Designing a helical minibinder against a PadR family regulator

The site on this PadR family DNA-binding transcriptional regulator from Bacillales posed a problem of mixed chemistry. Its helices presented greasy side chains among charged and polar ones, and a 63-residue minibinder had to cover the former without stranding the latter away from water. All structures and outcomes here were computed, and none was measured in a laboratory.

Target sequence: MIPISHEVYRMDRELMKGSIDILLLSEIITQDKYGFEIMESLKKKSADTYYMSEGTLYTALKRNELKGLVVSYWTKVKGSGRRKYYHITDAGCTQLIKQLAEWQKLNSIIRRCSALNEKSSC

Starting binder: MSEINQLIIFAIIFYSDAEELHKNADGGGKHSKKRSKLRKAIIEIASDFFKSLMAFAKKEKNQ

The two are predicted to dock like this:
Amino acid sequence: MIPISHEVYRMDRELMKGSIDILLLSEIITQDKYGFEIMESLKKKSADTYYMSEGTLYTALKRNELKGLVVSYWTKVKGSGRRKYYHITDAGCTQLIKQLAEWQKLNSIIRRCSALNEKSSC
Amino acid sequence: MSEINQLIIFAIIFYSDAEELHKNADGGGKHSKKRSKLRKAIIEIASDFFKSLMAFAKKEKNQ
């Protein structure tokens, strides 16, 4: 007797714990970006259904930088301002691949739960 | 249920990133090889995961 709902809920929670950090690595690997550029990219790619707050963004960027998964550098913009860009490191690429492999493991759980849900509707 | 919808949104973003990376990966050398390997992994995993999530969400609606 297996609590299928429990496995699905546990999978969702585990995925969400690391998803923000992974999402940022995915965005930065396509092109070096600064903070607001990342927020706009996520909004656009999600068809305006996902908005990452500034607090969440910069906390996760700092976390990734402290882990050595990204590095930051300043770029001079016109006028007197500067923008802080983020670049994914080799360690960041490795971590992204590792976390995507974890997603693959969860995929088999999702498929099993979908099949059982069909049968349990009796 | 909002957690499943958020996973679907993240999978869509990952898939879009993989497509963007593929279009932008025309550089040479070892950096290009590393990006090509990552692109393959992202596309395969995100596509599989997205299909599974959409199938699961569709069955939840039909119940």

The starting design was the first baseline. Each mutant was built from the current baseline and compared with it, and edits always refer to the binder.

The first mutant combined K34I, L38A and I45F in the second helix. Lys34 had formed a salt bridge with target Asp90, Leu38 had touched target Ile29, Cys93, Leu96 and Ile97, and Ile45 had met target Leu100. It was predicted to bind far more strongly and became the baseline. Ile34 lay across target Asp90, Cys93, Thr94 and Ile97, Ala38 kept Cys93 and Ile97, and Phe45 added target Trp103. Broader nonpolar cover probably outweighed the lost salt bridge, though no edit was tested alone.

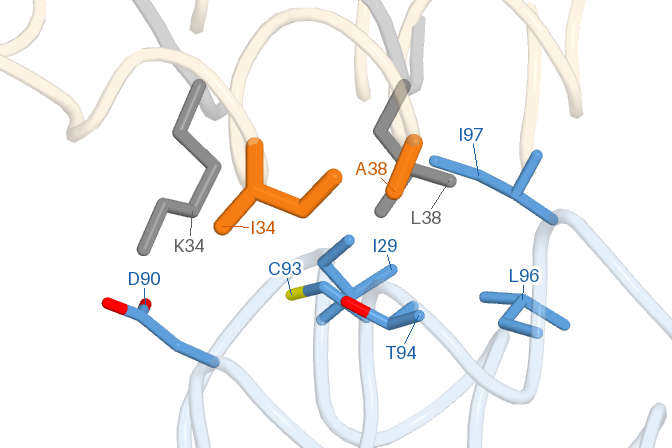
L38A and K34I near target Asp90, Cys93 and Ile97, with old side chains gray, new ones orange and target residues blue. Only one of the repeated predictions is pictured each time, with dashes for its possible hydrogen bonds; the discussion ignores those that don't recur across predictions.

The binder was next changed by S16A and A41R. Ser16 had rested on target Lys45, and Ala41 had grazed target Ile97 and Leu100. Predicted binding improved, and both edits were kept. The contacts stayed the same and did not explain the gain, although alanine generally suits a helix better than serine.

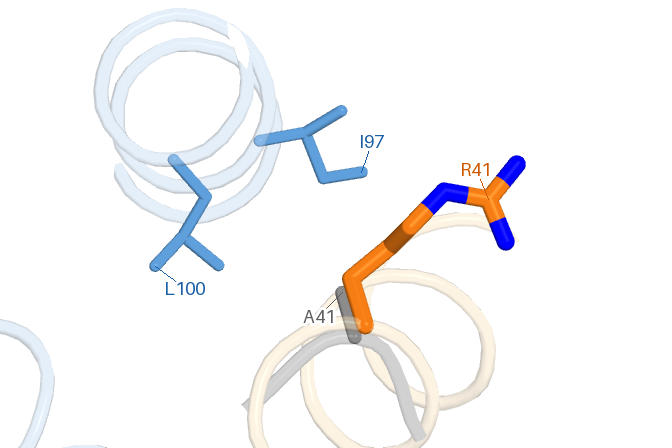
A41R beside target Ile97 and Leu100.

F14M and S52N replaced a ring against target Ile22 and Leu23 and a hydroxyl hydrogen-bonded to target Arg111. The computed outcome was about flat, so the baseline stood. Met14 kept Ile22 and traded Leu23 for target Ser26, while Asn52 only brushed the surface. Flexible methionine may have been an adequate substitute for the ring.

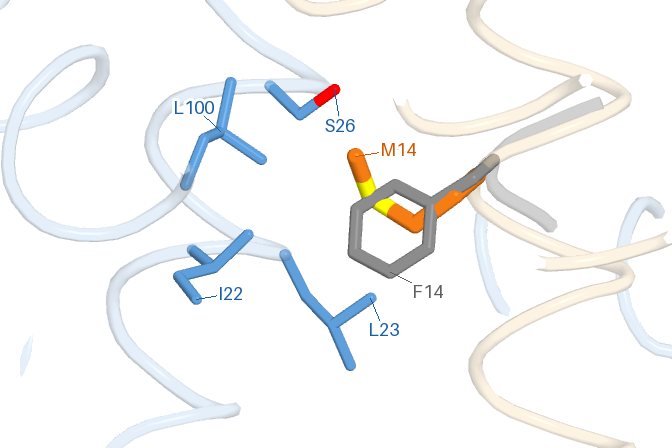
F14M among target Ile22, Leu23 and Ser26.

Another mutant carried I42Y, D48A and K59Q. Ile42 had contacted target Ile29 and Leu96, Asp48 had hovered near target Gln104, Asn107 and Arg111, and Lys59 had leaned on target Ser114. It was expected to bind less tightly and was dropped. Tyr42 hydrogen-bonded to target Ser26 and met Leu100 but left its aliphatic partners, while Gln59 also gained hydrogen bonds. These bonds perhaps failed to repay the lost packing.

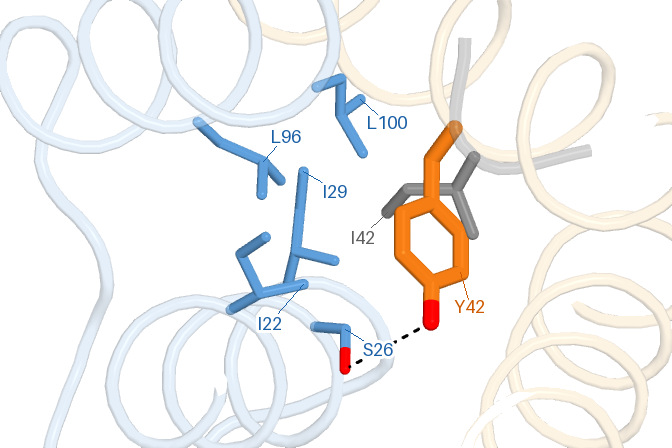
I42Y near target Ser26, Ile29, Leu96 and Leu100.

I34W, R35H and K59M came next. Ile34 had covered the target patch from Asp90 to Ile97, Arg35 had hydrogen-bonded to the backbone of target Ile29, and Lys59 had touched target Ser114. According to the prediction, binding was worse, and the baseline stayed. Trp34 retained only Asp90, His35 lacked the backbone bond, and Met59 hardly reached Ser114. The indole may have been too bulky for that patch.

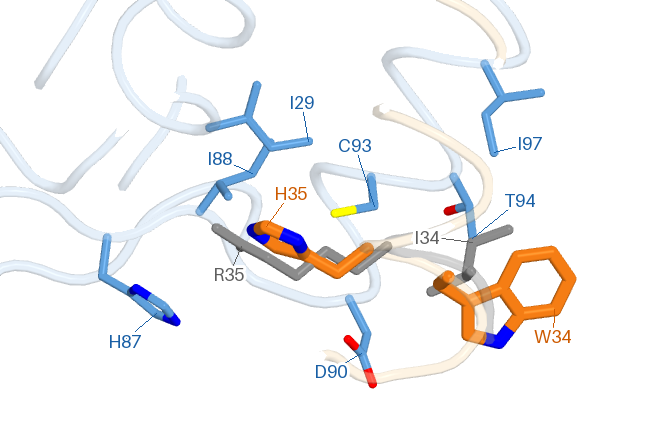
I34W and R35H near target Ile29, Asp90, Cys93 and Ile97.

E3Q, I12Y and F49Q altered Glu3, which sat on target Tyr9 near the like charge of Asp12; Ile12, which skimmed target Lys45; and Phe49, which lay against target Trp103 and Asn107. The change hurt predicted binding and was discarded. Gln3 and Tyr12 made little contact, and Gln49 moved to target Gln104. Losing the aromatic partner for Trp103 was a plausible cause.

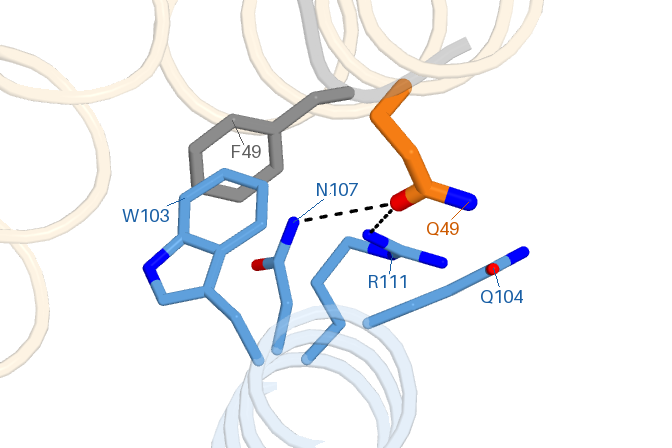
F49Q near target Trp103, Gln104 and Asn107, with the old binder laid onto the new pose.

The following mutant had I13Y and F45Y. Ile13 had nestled among target Leu23, Leu42, Lys45, Ser46 and Tyr50, and Phe45 against target Leu100, Trp103 and Gln104. It was predicted to bind far more weakly and was set aside. No reliable bound arrangement emerged, so its contacts could not be read. Crowding or a buried hydroxyl might have been responsible.

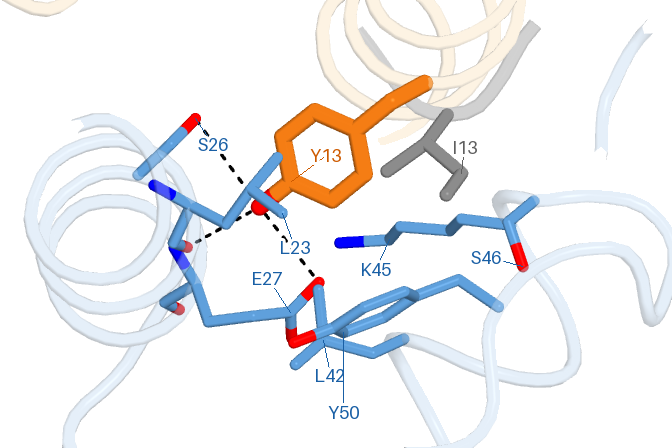
I13Y with target Leu23, Leu42, Lys45, Ser46 and Tyr50.

The binder then received G27S, S47K and L53V. Gly27 and Ser47 had made no lasting target contact, while Leu53 had touched target Ile110. Modelled binding was enhanced, making this the baseline. Ser27 and Lys47 stayed clear of the target, and Val53 drew back from Ile110. The benefit may have been indirect, as binder Phe56 reached target Val8 and binder Lys59 paired with target Glu118.

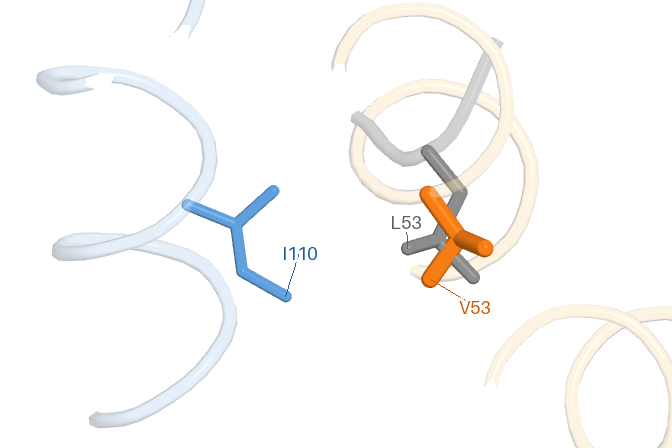
L53V beside target Ile110.

A16V and F45W enlarged Ala16, on target Lys45, and Phe45, on target Leu100, Trp103 and Gln104. The computed outcome was strongly negative, and neither was kept. Val16 still met Lys45, but Trp45 lost Gln104, and binder Phe10 lost target Trp103. Together with the F45Y mutant, this suggested little room beyond phenylalanine, though both tests included another edit.

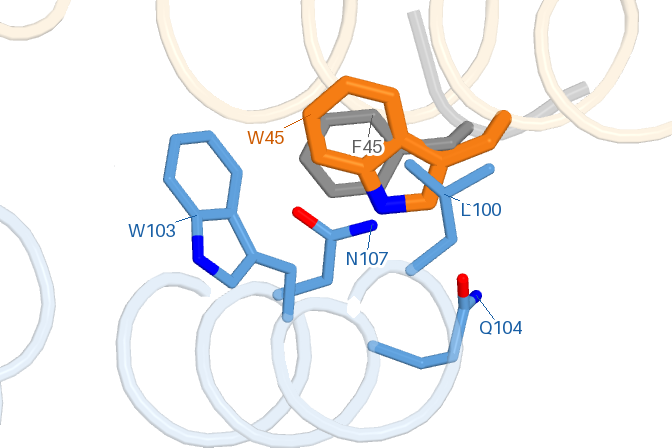
F45W against target Leu100, Trp103 and Gln104.

I34W returned with D48Q and E60F. Ile34 had spanned target Asp90, Cys93, Thr94 and Ile97, while Asp48 had lightly touched the target around Gln104, and Glu60 around Ser5 and Tyr9. This mutant was expected to bind much less tightly and was dropped. Gln48 hydrogen-bonded to Gln104, Phe60 found no stable partner, and Trp34 again held only Asp90, reinforcing the suspicion of a poor fit.

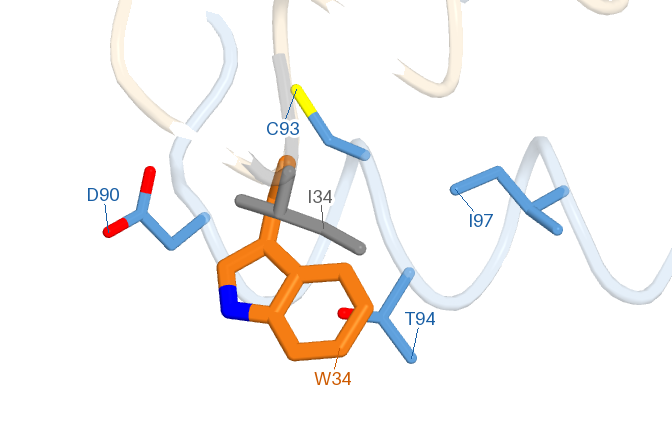
I34W near target Asp90, Cys93, Thr94 and Ile97.

I12T, D17F and E19K changed the first helix. Ile12 had grazed target Lys45 and Ser46, Asp17 had paired with Lys45 while close to target Glu27, and Glu19 had lacked a regular partner. The prediction was for better binding, and all three were carried forward. Phe17 settled against target Ser26, Glu27 and Lys45, whereas Thr12 and Lys19 made little or no contact. The ring likely relieved charge repulsion while covering the carbon stretches of those side chains.

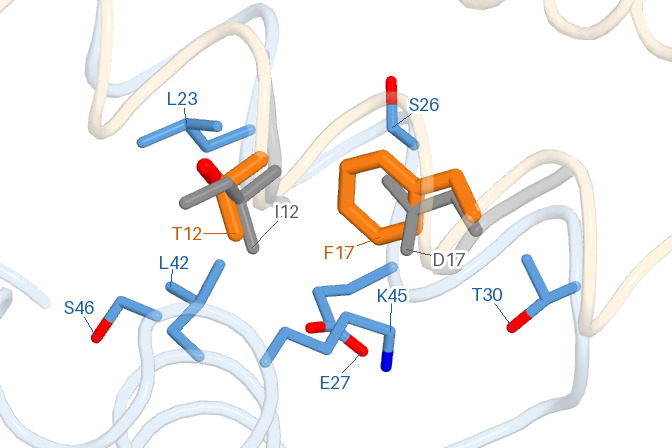
D17F and I12T near target Ser26, Glu27 and Lys45.

L7K, F14I and R35I followed. Leu7 had touched target Asp12, Phe14 had met target Ile22, and Arg35 had bonded to the backbone of target Ile29. The change badly hurt predicted binding and was discarded. Lys7 and Ile14 only skimmed the target, and Ile35 kept its packing without the hydrogen bond. Isoleucine may have lacked the reach that phenylalanine and methionine had at position 14.

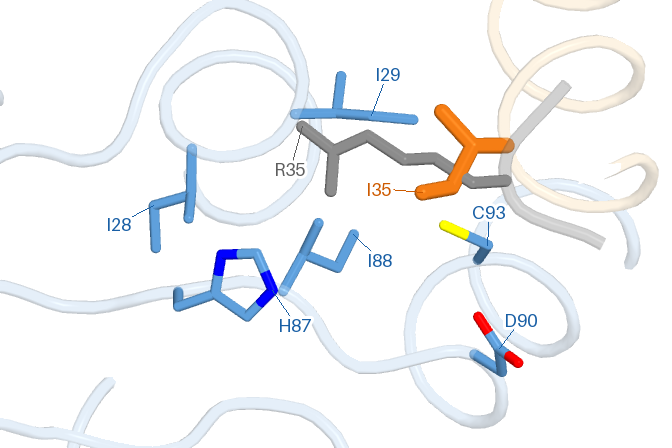
R35I near target Ile29, Ile88 and Cys93.

The next mutant combined E20N, I34N and R41Y. Glu20 had hydrogen-bonded to target Thr30 and formed salt bridges with target Lys33 and Lys45. Ile34 had covered target Asp90, Cys93 and Ile97, and Arg41 had brushed target Ile97 and Leu100. It was predicted to bind more weakly, leaving the baseline unchanged. Tyr41 packed more fully, but Asn20 lost the polar network and Asn34 offered only a hydrogen bond to target Thr94. Those losses probably dominated.

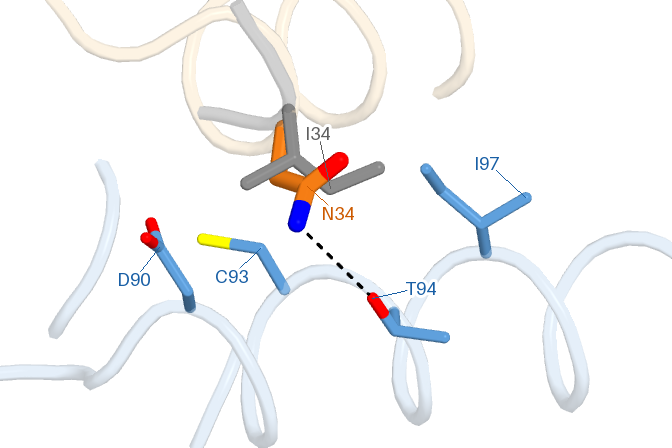
I34N near target Asp90, Cys93, Thr94 and Ile97.

I9F, E20M and F49H replaced Ile9 on target Thr49, Glu20 in its network with target Thr30, Lys33 and Lys45, and Phe49 on target Trp103 and Asn107. Modelled binding was severely impaired, and the edits were dropped. Phe9 reached target Met16, Ser46 and Tyr50, but Met20 disengaged and His49 kept only faint contact. As in earlier mutants, removing the acid at 20 or the nonpolar ring at 49 appeared costly.

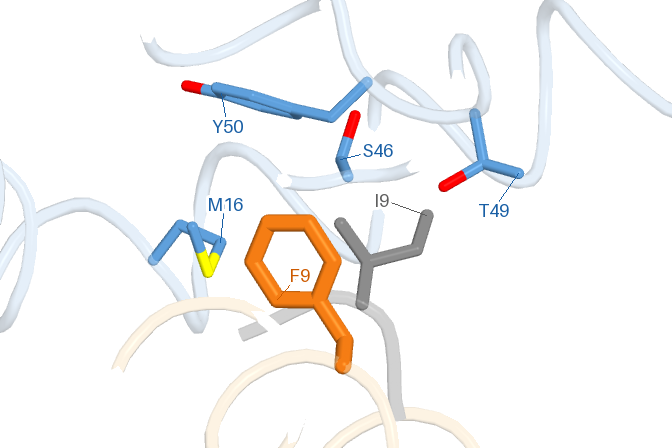
I9F among target Met16, Ser46, Thr49 and Tyr50.

F17D, A38Y and K59R altered Phe17 on target Ser26, Glu27 and Lys45, Ala38 on target Cys93 and Ile97, and Lys59 on target Ser114. The computed outcome was sharply negative, so the baseline remained. Arg59 bonded to the Ser114 backbone, and Asp17 regained its salt bridge along with its unfavorable neighbor, Glu27. Tyr38 lost Cys93, and binder Ile34 lost Ile97, suggesting that bulk at 38 pushed the surfaces apart.

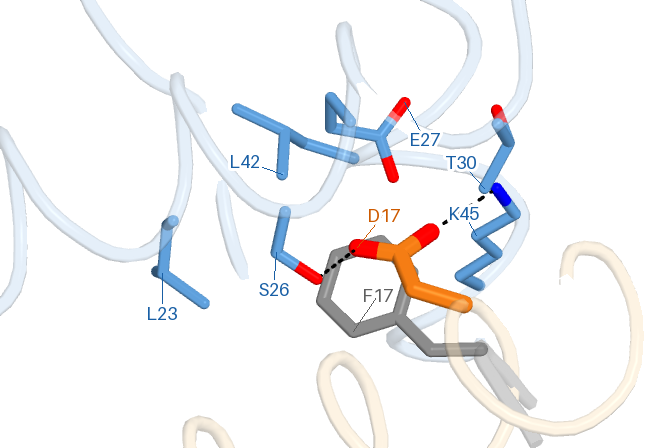
F17D near target Ser26, Glu27 and Lys45.

A46G, S52N and E60V were then tried. Ala46 had made no consistent target contact, Ser52 had hydrogen-bonded to target Asn107 and touched Ile110, and Glu60 had grazed target Ser5 and Tyr9. This mutant was expected to bind more tightly and became the baseline. Asn52 kept the Asn107 bond and leaned on target Arg111, while Gly46 and Val60 touched little or nothing. S52N had earlier appeared in a neutral mutant, so the source of the gain remained unclear.

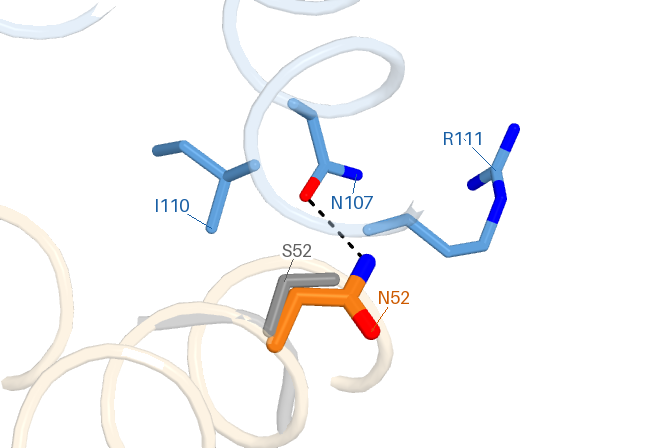
S52N near target Asn107, Ile110 and Arg111.

That mutant was the best overall, with a confidently modelled interface and far stronger predicted binding than the start.

Final binder: MSEINQLIIFATIFYAFAKELHKNADSGGKHSKIRSKARKRIIEFGKDFFKNVMAFAKKVKNQ

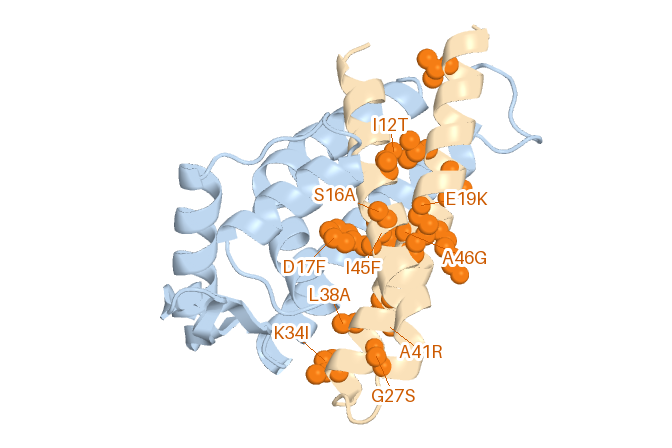
The final complex, with the target pale blue, the binder pale orange and side chains that differ from the start as orange spheres.

The predictions favored closely fitted nonpolar side chains with polar anchors around them, although grouped edits left individual contributions uncertain. On the binder's first helix, the unvaried Phe10 covered target Met16, Leu23, Tyr50 and Trp103, with Ile13 alongside. Position 14 suited phenylalanine or methionine against target Ile22, position 17 a ring beside target Glu27, and position 20 glutamate for target Thr30 and Lys45.

On the second helix, they favored compact Ile34 and small Ala38 over target Cys93 and Ile97, Arg35 for hydrogen bonding to the target backbone, aliphatic Ile42 on target Leu96, and Phe45 and Phe49 against target Trp103. Binder Asp48 and Asn52 met target Asn107 and Arg111. The predictions argued against larger rings at binder positions 13, 34, 38, 42 and 45, an acid at 17, and polar replacements at 34 or 49. New hydrogen bonds did not appear to make up for lost nonpolar packing.